Some protein surfaces offer a binder a greasy patch interspersed with charges of both signs. The patch rewards nonpolar side chains that fit, the charges reward well-matched partners, and a group suited to one may be wasted on the other. The DUF5678 domain-containing protein posed this problem to a nanobody, a single-domain antibody that binds mainly through three loops, CDR1 to CDR3. Every structure and every binding effect described here was computed, not measured in a laboratory.

Target, DUF5678 domain-containing protein: MEKIKMPKAFWEDMKWGEEHYSELVKKYRDQWVAIVNKKVVAAGKSLRNTEIEAERKTNKNKELIPVIFVEGAPSILRC

Starting nanobody: DVQLQASGGGSVQAGGSLRLSCVASQNISSFRLMGWYRQVPGSQRERVALISSRLNGYAGSVEGRFTISRDNAKNSIYLQMNNLKPEDSAVYYCRADLERSYWGQGTQVTVSS

Computed backbone of the complex, before any changes:
Amino acid sequence: MEKIKMPKAFWEDMKWGEEHYSELVKKYRDQWVAIVNKKVVAAGKSLRNTEIEAERKTNKNKELIPVIFVEGAPSILRC
Amino acid sequence: DVQLQASGGGSVQAGGSLRLSCVASQNISSFRLMGWYRQVPGSQRERVALISSRLNGYAGSVEGRFTISRDNAKNSIYLQMNNLKPEDSAVYYCRADLERSYWGQGTQVTVSS
């Protein structure tokens, strides 16, 4: 199956999630979060439900919406 | 928790090629998003390439030269790096599900002019 080229907005929303990860942990601990236009548009404990809600709210194909899991423990980035 | 091990780095002259490999300690078929990042000491880690079941994407500085691929049967992703430039020198890391794994040690790529 051919891969679709990742839109620039996808990259920017991923970056936004990384930059705001500590804030996301405070609100969305142990949940999936979907990010569109630098904003959480859906969150929940089910990946599938989070994707469906994000598609409904944004009218974007779920495959073009970054969805990340926010871990309950603080992430430690290694150099 | 998944452990990811990157390998395949080395020294190469500008214009050369390298192929990086990243093997996971468990089945990667359930991971939505995997990718390669790189870091030069003293700088922020840069996102180089991402791959999912339906998408792939590259940083503009490497597009057309690097190719990311995924082999679920081997629990691995790869980064084929062609036409390497000195600015590609860095430690390269692989990740799965962006915020769910540690970075590990990475693999050094050194490109000399």
């Amino acid at each position: 199956m051919e891969k679709i080229k990742m839109p620039k907005a996808f990259w920017e929303d991923m970056k936004w999630g990384e930059e705001h990860y500590s804030e996301l942990v405070k609100k969305y601990r142990d949940q999936w979060v979907a990010i569109v236009n630098k904003k959480v548009v859906a969150a929940g404990k089910s990946l599938r439900n989070t994707e469906i809600e994000a598609e409904r709210k944004t009218n974007k194909n779920k495959e073009l919406i970054p969805v990340i899991f926010v871990e309950g423990a603080p992430s430690i980035l290694r150099c | 928790d998944v452990q990811l091990q990157a390998s395949g780095g080395g020294s190469v002259q500008a214009g050369g090629s390298l192929r990086l490999s990243c093997v996971a300690s468990q089945n990667i078929s359930s991971f939505r998003l995997m990718g390669w990042y790189r870091q030069v000491p003293g700088s922020q880690r840069e996102r180089v390439a991402l791959i999912s079941s339906r998408l792939n994407g590259y940083a503009g500085s490497v597009e057309g030269r690097f190719t990311i691929s995924r082999d679920n049967a081997k629990n691995s992703i790869y980064l084929q790096m062609n036409n390497l430039k000195p600015e590609d020198s860095a430690v390269y890391y692989c990740r799965a599900d962006l915020e769910r794994s540690y970075w590990g040690q990475g693999t050094q790529v050194t490109v000399s002019s």

Both chains are numbered sequentially, so nanobody positions do not follow antibody schemes. In the starting model, CDR2 lay at the center: binder L50 packed on target M6 and W11, while binder L55 reached target I4, M6, F10 and L64. Charge pairs joined binder R32 to target E51, binder R47 to target E18, and binder R54 to target E63. This design was the first parent.

**Variant 1: R32Y, N56L, E99D**

The affinity conferred by R32Y, N56L and E99D was predicted to equal that of the parent. In CDR1, R32 had packed on target L47 and paired with target E51; Y32 instead hydrogen-bonded to the backbone of target I65. In CDR2, L56 kept its predecessor's packing on target K3 and backbone bonds to target I4 and M6. CDR3 residue 99 made only slight contact either way. Tyrosine's new bond may have offset the lost charge pair. The parent stayed unchanged.

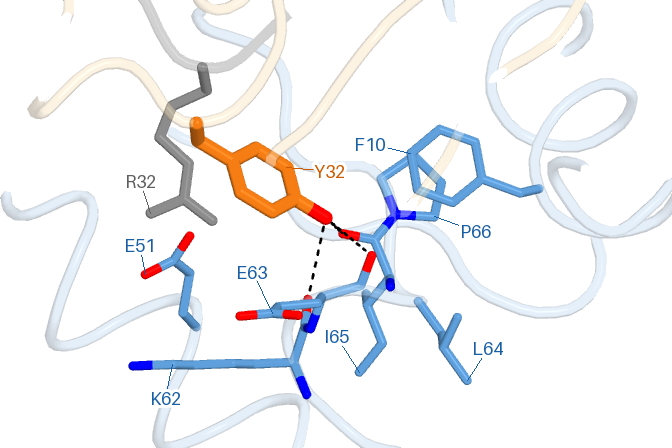
Binder R32Y beside target E51, L64 and I65, with the old side chain gray, the new one orange and the target's residues blue. Dashes in these pictures mark polar contacts in a single prediction; the text follows the consensus of the predictions, so the two can differ.

**Variant 2: S52T, S53K**

Flagging S52T and S53K, both in CDR2: probably tighter than the parent, by prediction. T52 extended a light touch on target K3 to target M6 and F10, perhaps because threonine is larger than serine. K53 kept the backbone hydrogen bond to target K3 that S53 had made. Elsewhere, binder R100 gained a salt bridge with target E71. The two swaps were not separated, and together they became the new parent.

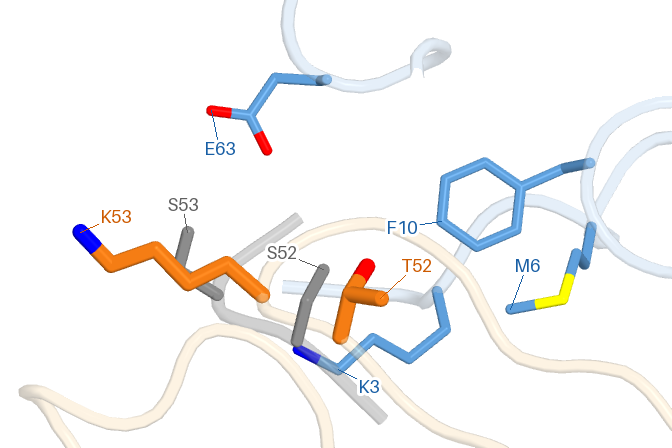
Binder S52T and S53K, with target K3, M6, F10 and E63.

**Variant 3: S30K, E99D, S101T**

The predicted effect of S30K, E99D and S101T on binding was positive. K30, in CDR1, touched nothing on the target consistently, and neither had S30. In CDR3, D99 added a faint contact with target W32 to the one with target F69, and T101 brushed target E71 where S101 had reached nothing. Such slight changes do not explain the gain. All three swaps were carried forward.

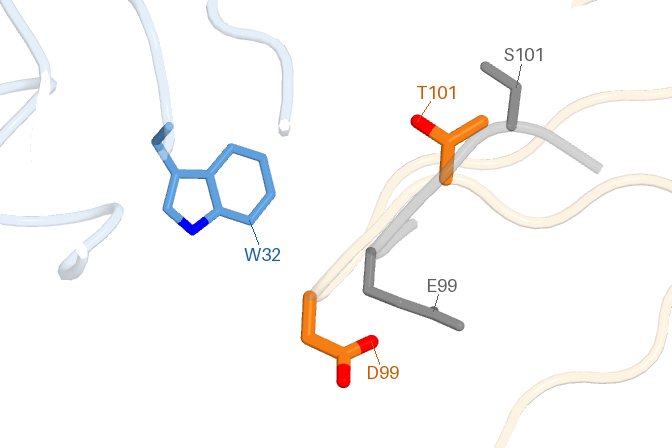
Binder E99D and S101T, with target W32.

**Variant 4: K53Y, T101N**

Here K53Y and T101N were examined; predicted binding to the target was greatly diminished by them. Y53 preserved the backbone hydrogen bond to target K3, and N101 lightly touched target Y21 as well as E71. Nothing in these contacts accounts for so large a loss, and the swaps came together, so neither can be blamed alone. The parent kept K53 and T101.

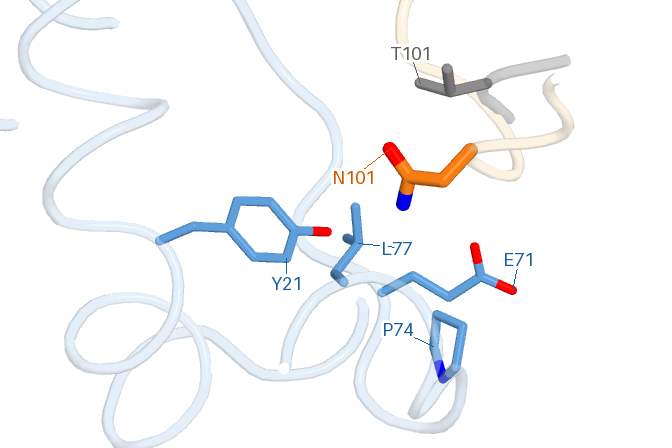
Binder T101N near target Y21, E71, P74 and L77, with the old binder laid onto the new pose.

**Variant 5: R32K, N56F**

Once R32K and N56F were introduced, the binder became neither tighter nor weaker, according to the prediction. K32 kept the salt bridge with target E51 and the packing on target L47, adding target V67; lysine, like arginine, is positively charged, which probably preserved the pairing. F56 packed on target K3, I4 and K5 while retaining the backbone bonds to I4 and M6. Binder L33 lost its packing on target F10. The parent was retained.

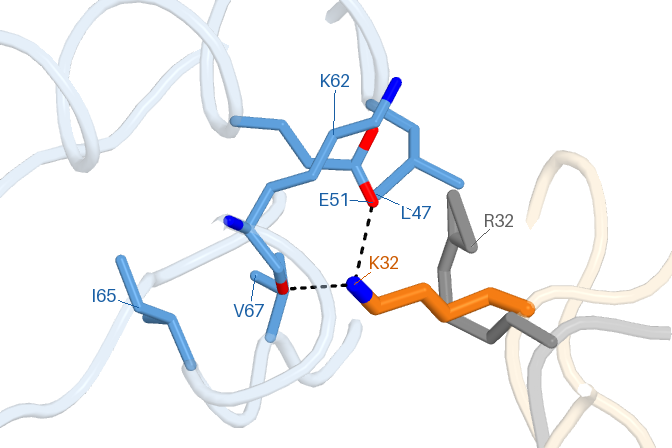
Binder R32K, with target L47, E51 and V67.

**Variant 6: T52S, K53S**

T52S and K53S on the binder: predicted binding down versus the parent, plainly though not drastically. This pair restored the two original CDR2 serines. S52 no longer touched target M6, perhaps because it is smaller than threonine, while S53 kept the backbone bond to target K3. Binder L33 also lost target F10, although variant 5 had shown the same loss at no predicted cost. The parent kept T52 and K53.

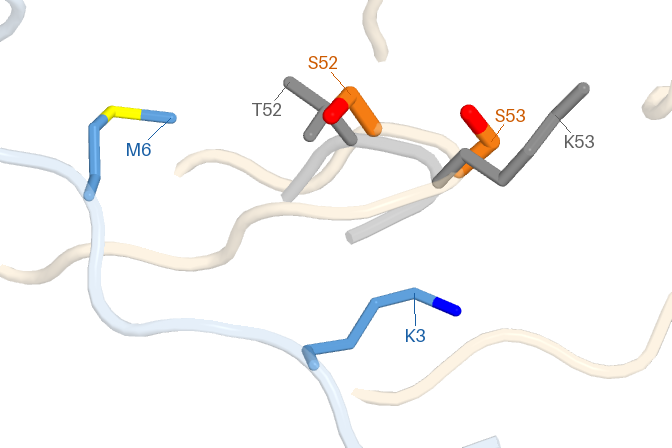
Binder T52S and K53S, with target K3 and M6.

**Variant 7: R54P, T101E**

The affinity conferred by R54P and T101E was predicted to trail that of the parent by a wide margin. In CDR2, R54 had formed a salt bridge with target E63. P54 still packed there and kept the backbone bond to target I4, but uncharged proline could not replace the bridge, a likely part of the loss. E101 gained a salt bridge with target R78, which evidently did not compensate. The parent stood.

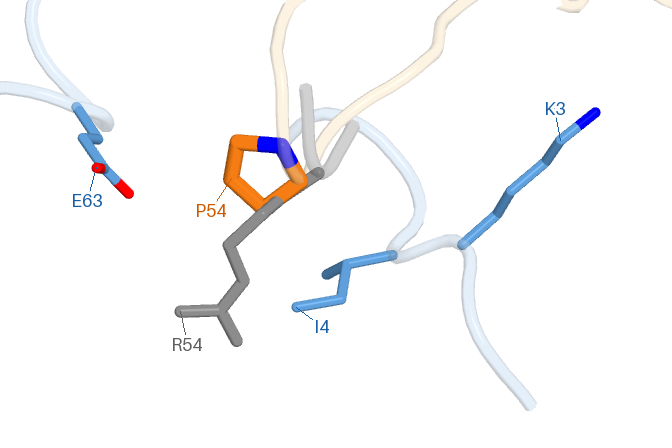
Binder R54P, with target K3, I4 and E63.

**Variant 8: L55G, D99N**

Flagging L55G and D99N: probably much looser than the parent, by prediction. L55 had packed on target I4, M6, P7 and L64; G55 only grazed I4 and M6. Glycine has no side chain to fill that space, which probably contributed. N99 made the same faint contacts with target W32 and F69 as D99 had. The whole pose also shifted, so the comparison is not purely local. The parent was unchanged.

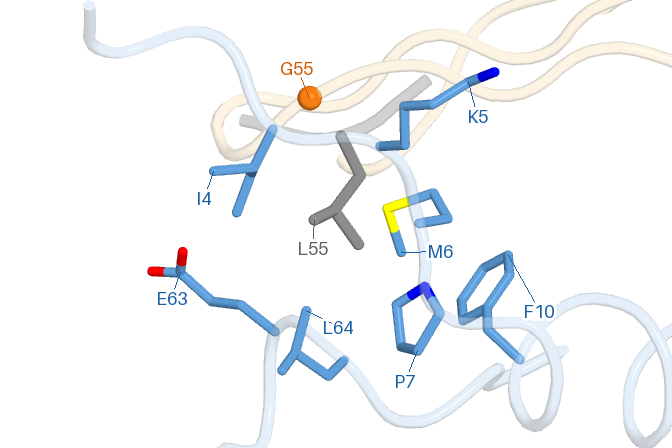
Binder L55G, with target I4, M6, P7 and L64.

**Variant 9: R32H, R54W, Y58V**

The predicted effect of R32H, R54W and Y58V on binding was neutral. H32 exchanged the salt bridge with target E51 for a hydrogen bond to the backbone of target V67. W54 lost the charge pair with target E63 and the backbone bond to target I4, but hydrogen-bonded to E63 and packed on it. V58 touched target W11 as lightly as Y58 had. The replacement polar contacts may have balanced those lost. The parent remained.

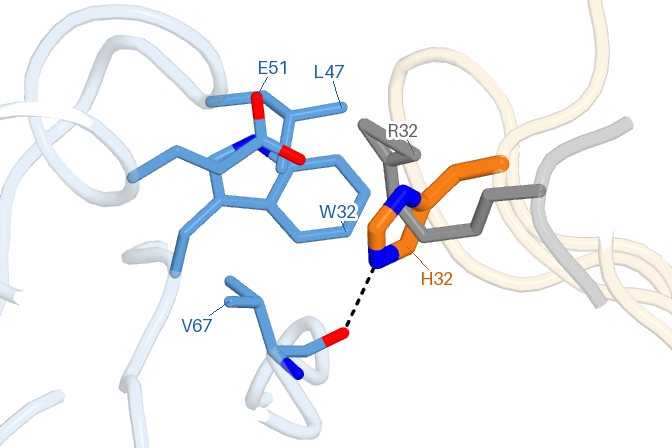
Binder R32H, with target W32, L47, E51 and V67.

**Variant 10: G57N, A59V**

Here G57N and A59V were examined; predicted binding to the target was greatly diminished by them. In the parent, these small CDR2 residues lay lightly against the target, G57 near M6 and W11, A59 near W11. With N57 and V59, the model no longer placed the complex reliably, so no new contacts can be read. Both replacements are larger, and crowding is a plausible cause. G57 and A59 stayed in the parent.

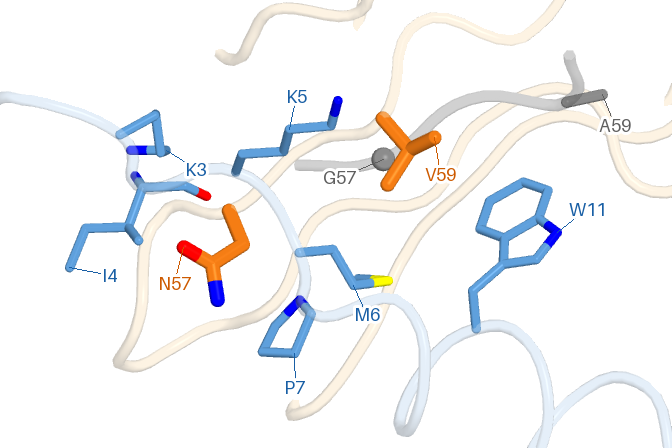
Binder G57N and A59V near target M6 and W11, with the variant laid onto the earlier design's pose.

**Variant 11: G57A, A59M**

Once G57A and A59M were introduced, the binder became a much weaker one by prediction. The same two positions were enlarged, this time with nonpolar groups, and again the modelled complex was too uncertain to yield contacts. Added bulk near target W11 remains a reasonable suspect, but the pair does not show which residue mattered more. The parent was kept.

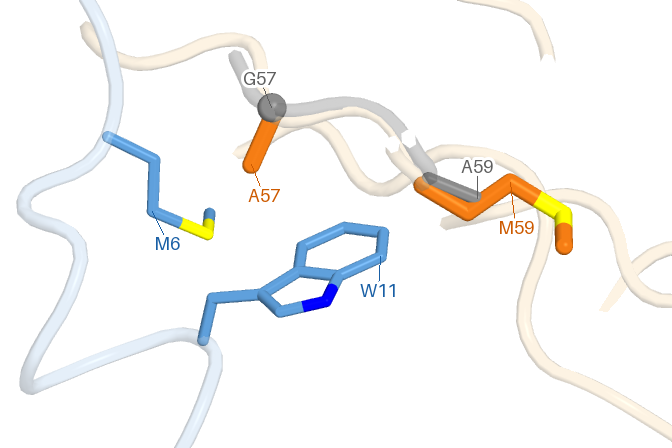
Binder G57A and A59M near target M6 and W11, with the variant laid onto the earlier design's pose.

**Variant 12: L50N, R54Q**

L50N and R54Q on the binder: predicted binding far down versus the parent. L50 had packed on target M6, W11 and M14; N50 merely skimmed M6 and W11, as might be expected of a polar group in greasy surroundings. Q54 kept its packing on target E63 and its backbone bond to target I4 but lost the salt bridge. Binder R47 gained a hydrogen bond to the backbone of target W11. The parent held.

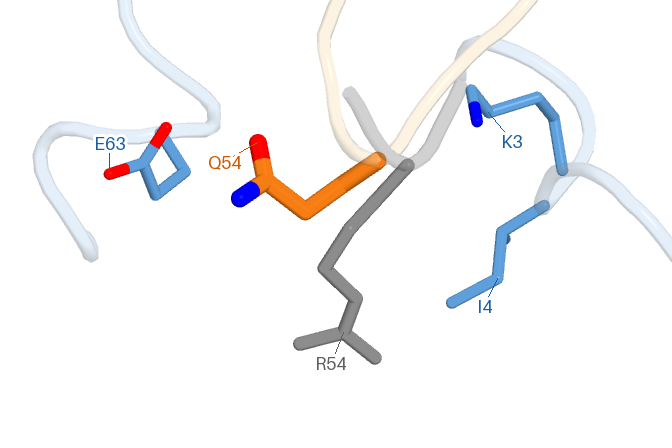
Binder R54Q, with target K3, I4 and E63.

**Variant 13: L50K, R95H**

The affinity conferred by L50K and R95H was predicted to trail far behind that of the parent. K50 still packed on target M6, W11 and M14, so contact alone was not enough; a charge among nonpolar groups may have been costly. In CDR3, H95 lost R95's salt bridge with target E18. Binder L33 lost target F10, while binder R32, R45 and D97 gained packing on target E51, I76 and W32 respectively. The parent was not replaced.

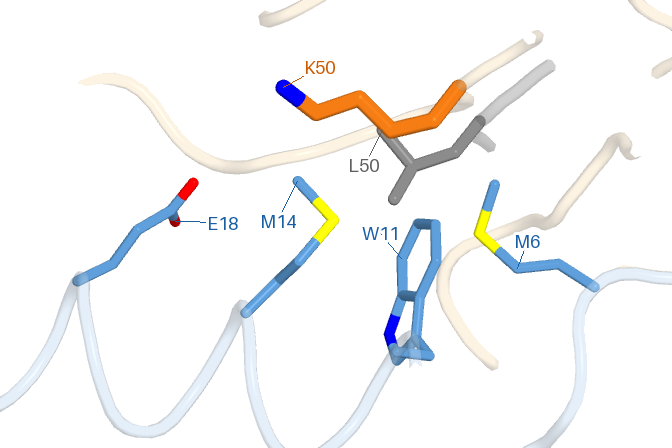
Binder L50K, with target M6, W11, M14 and E18.

**Variant 14: L55S, N56D, G57A**

Flagging L55S, N56D and G57A: probably far looser than the parent, by prediction. S55 kept target I4 and M6 but lost P7 and L64, as a small polar side chain might. D56 kept the backbone bond to target M6 and lost the one to I4. A57 packed on target M6 and W11, and binder A59 also packed on W11; that extra contact brought no predicted net benefit. The parent carried on.

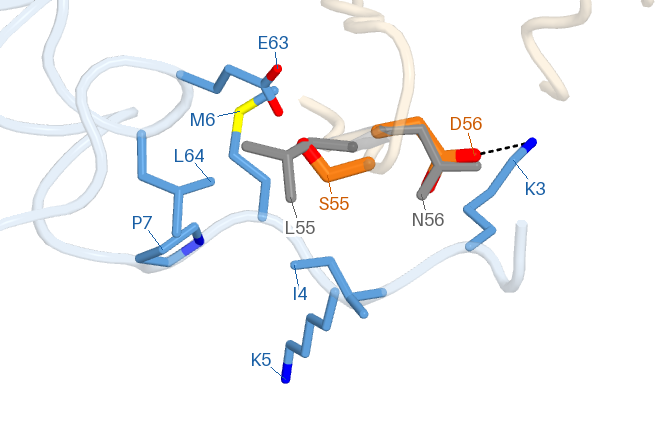
Binder L55S and N56D, with target I4, M6, P7 and L64.

**Variant 15: T52E, R95W**

The predicted effect of T52E and R95W on binding was strongly negative. E52 lost target K3 and lightly touched target M6, F10 and E63. W95 could not maintain R95's salt bridge with target E18, a probable part of the cost. Binder Y37 also lost its hydrogen bond to E18, and although binder R47 gained packing there, it lost target K15. Binder D97 packed on target W32. The parent was retained.

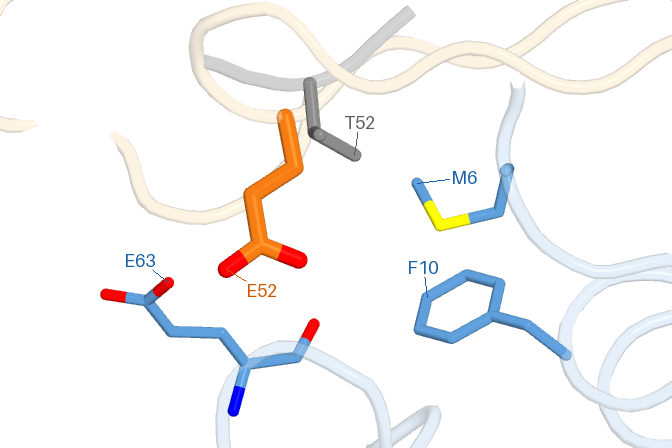
Binder T52E, with target M6, F10 and E63.

**Variant 16: F31M, N56I**

Here F31M and N56I were examined; predicted binding to the target was enhanced by them. In CDR1, neither F31 nor M31 made a lasting target contact. In CDR2, I56 packed on target K3 and kept the backbone bonds to target I4 and M6. Leucine at 56 had packed similarly without a predicted gain, so the contacts do not settle the cause. Both swaps entered the new parent.

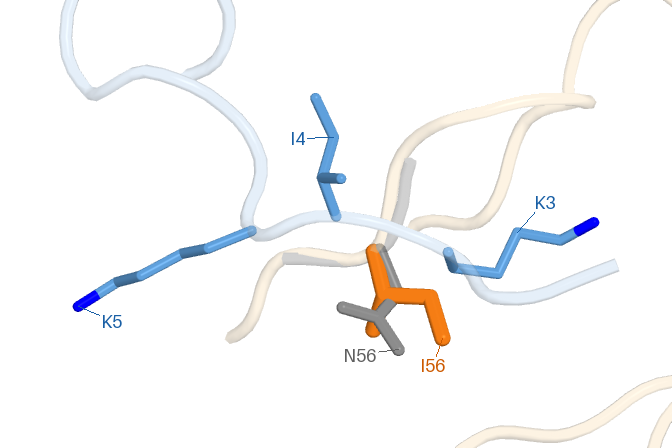
Binder N56I, with target K3, I4 and K5.

**Variant 17: S29D, M31F, T52S**

Once S29D, M31F and T52S were introduced, the binder became a far weaker one by prediction. Neither D29 nor F31 touched the target consistently. S52 lost light contacts with target M6 and F10 but gained a backbone hydrogen bond to target K3. Binder R32 gained a hydrogen bond to the backbone of target I65 and packing on V67, and binder R47 packed on target M14. These gains leave the decline unexplained. The parent, with S29, M31 and T52, was therefore the best design overall.

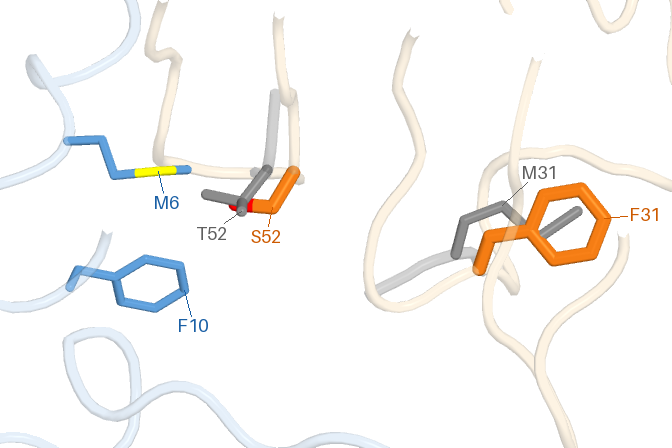
Binder M31F and T52S, with target M6 and F10.

**What this target wants from a binder**

Final nanobody: DVQLQASGGGSVQAGGSLRLSCVASQNISKMRLMGWYRQVPGSQRERVALITKRLIGYAGSVEGRFTISRDNAKNSIYLQMNNLKPEDSAVYYCRADLDRTYWGQGTQVTVSS

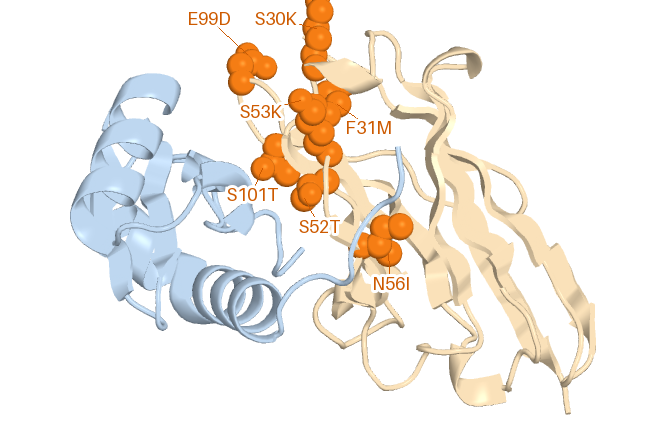
The whole final complex, target pale blue and binder pale orange, with side chains that differ from the start as orange spheres.

The final design was predicted to bind far better than the start. It carries S30K, F31M, S52T, S53K, N56I, E99D and S101T.

The predictions favor a nonpolar CDR2 core. Leucine at binder 50 suits target M6, W11 and M14, and leucine at 55 suits I4, M6, P7, F10 and L64. Polar, charged or missing side chains there always accompanied large predicted losses, though always alongside other swaps. Binder G57 and A59 are best left small near target W11: every variant enlarging G57 fared far worse, including one that left A59 alone.

Around that core, the predictions favor matched charges. Binder R95 and R47 pair with target E18, and both tested replacements of R95 came with large losses. Binder R54 sits by target E63; proline and glutamine accompanied losses, while tryptophan was tolerated in combination. Its salt bridge is absent from the final model, so that pairing is not a strict requirement. Binder 32 is more forgiving: arginine, lysine, tyrosine and histidine all appeared in designs predicted to be equivalent.

Threonine at 52 with lysine at 53 is the favored pair, although the contacts only partly explain it. At 56, nonpolar side chains were tolerated or better, while aspartate appeared only in a much weaker combination. The gains that came with changes at 30, 31, 99 and 101 are best kept as combinations, since no variant isolated their individual effects.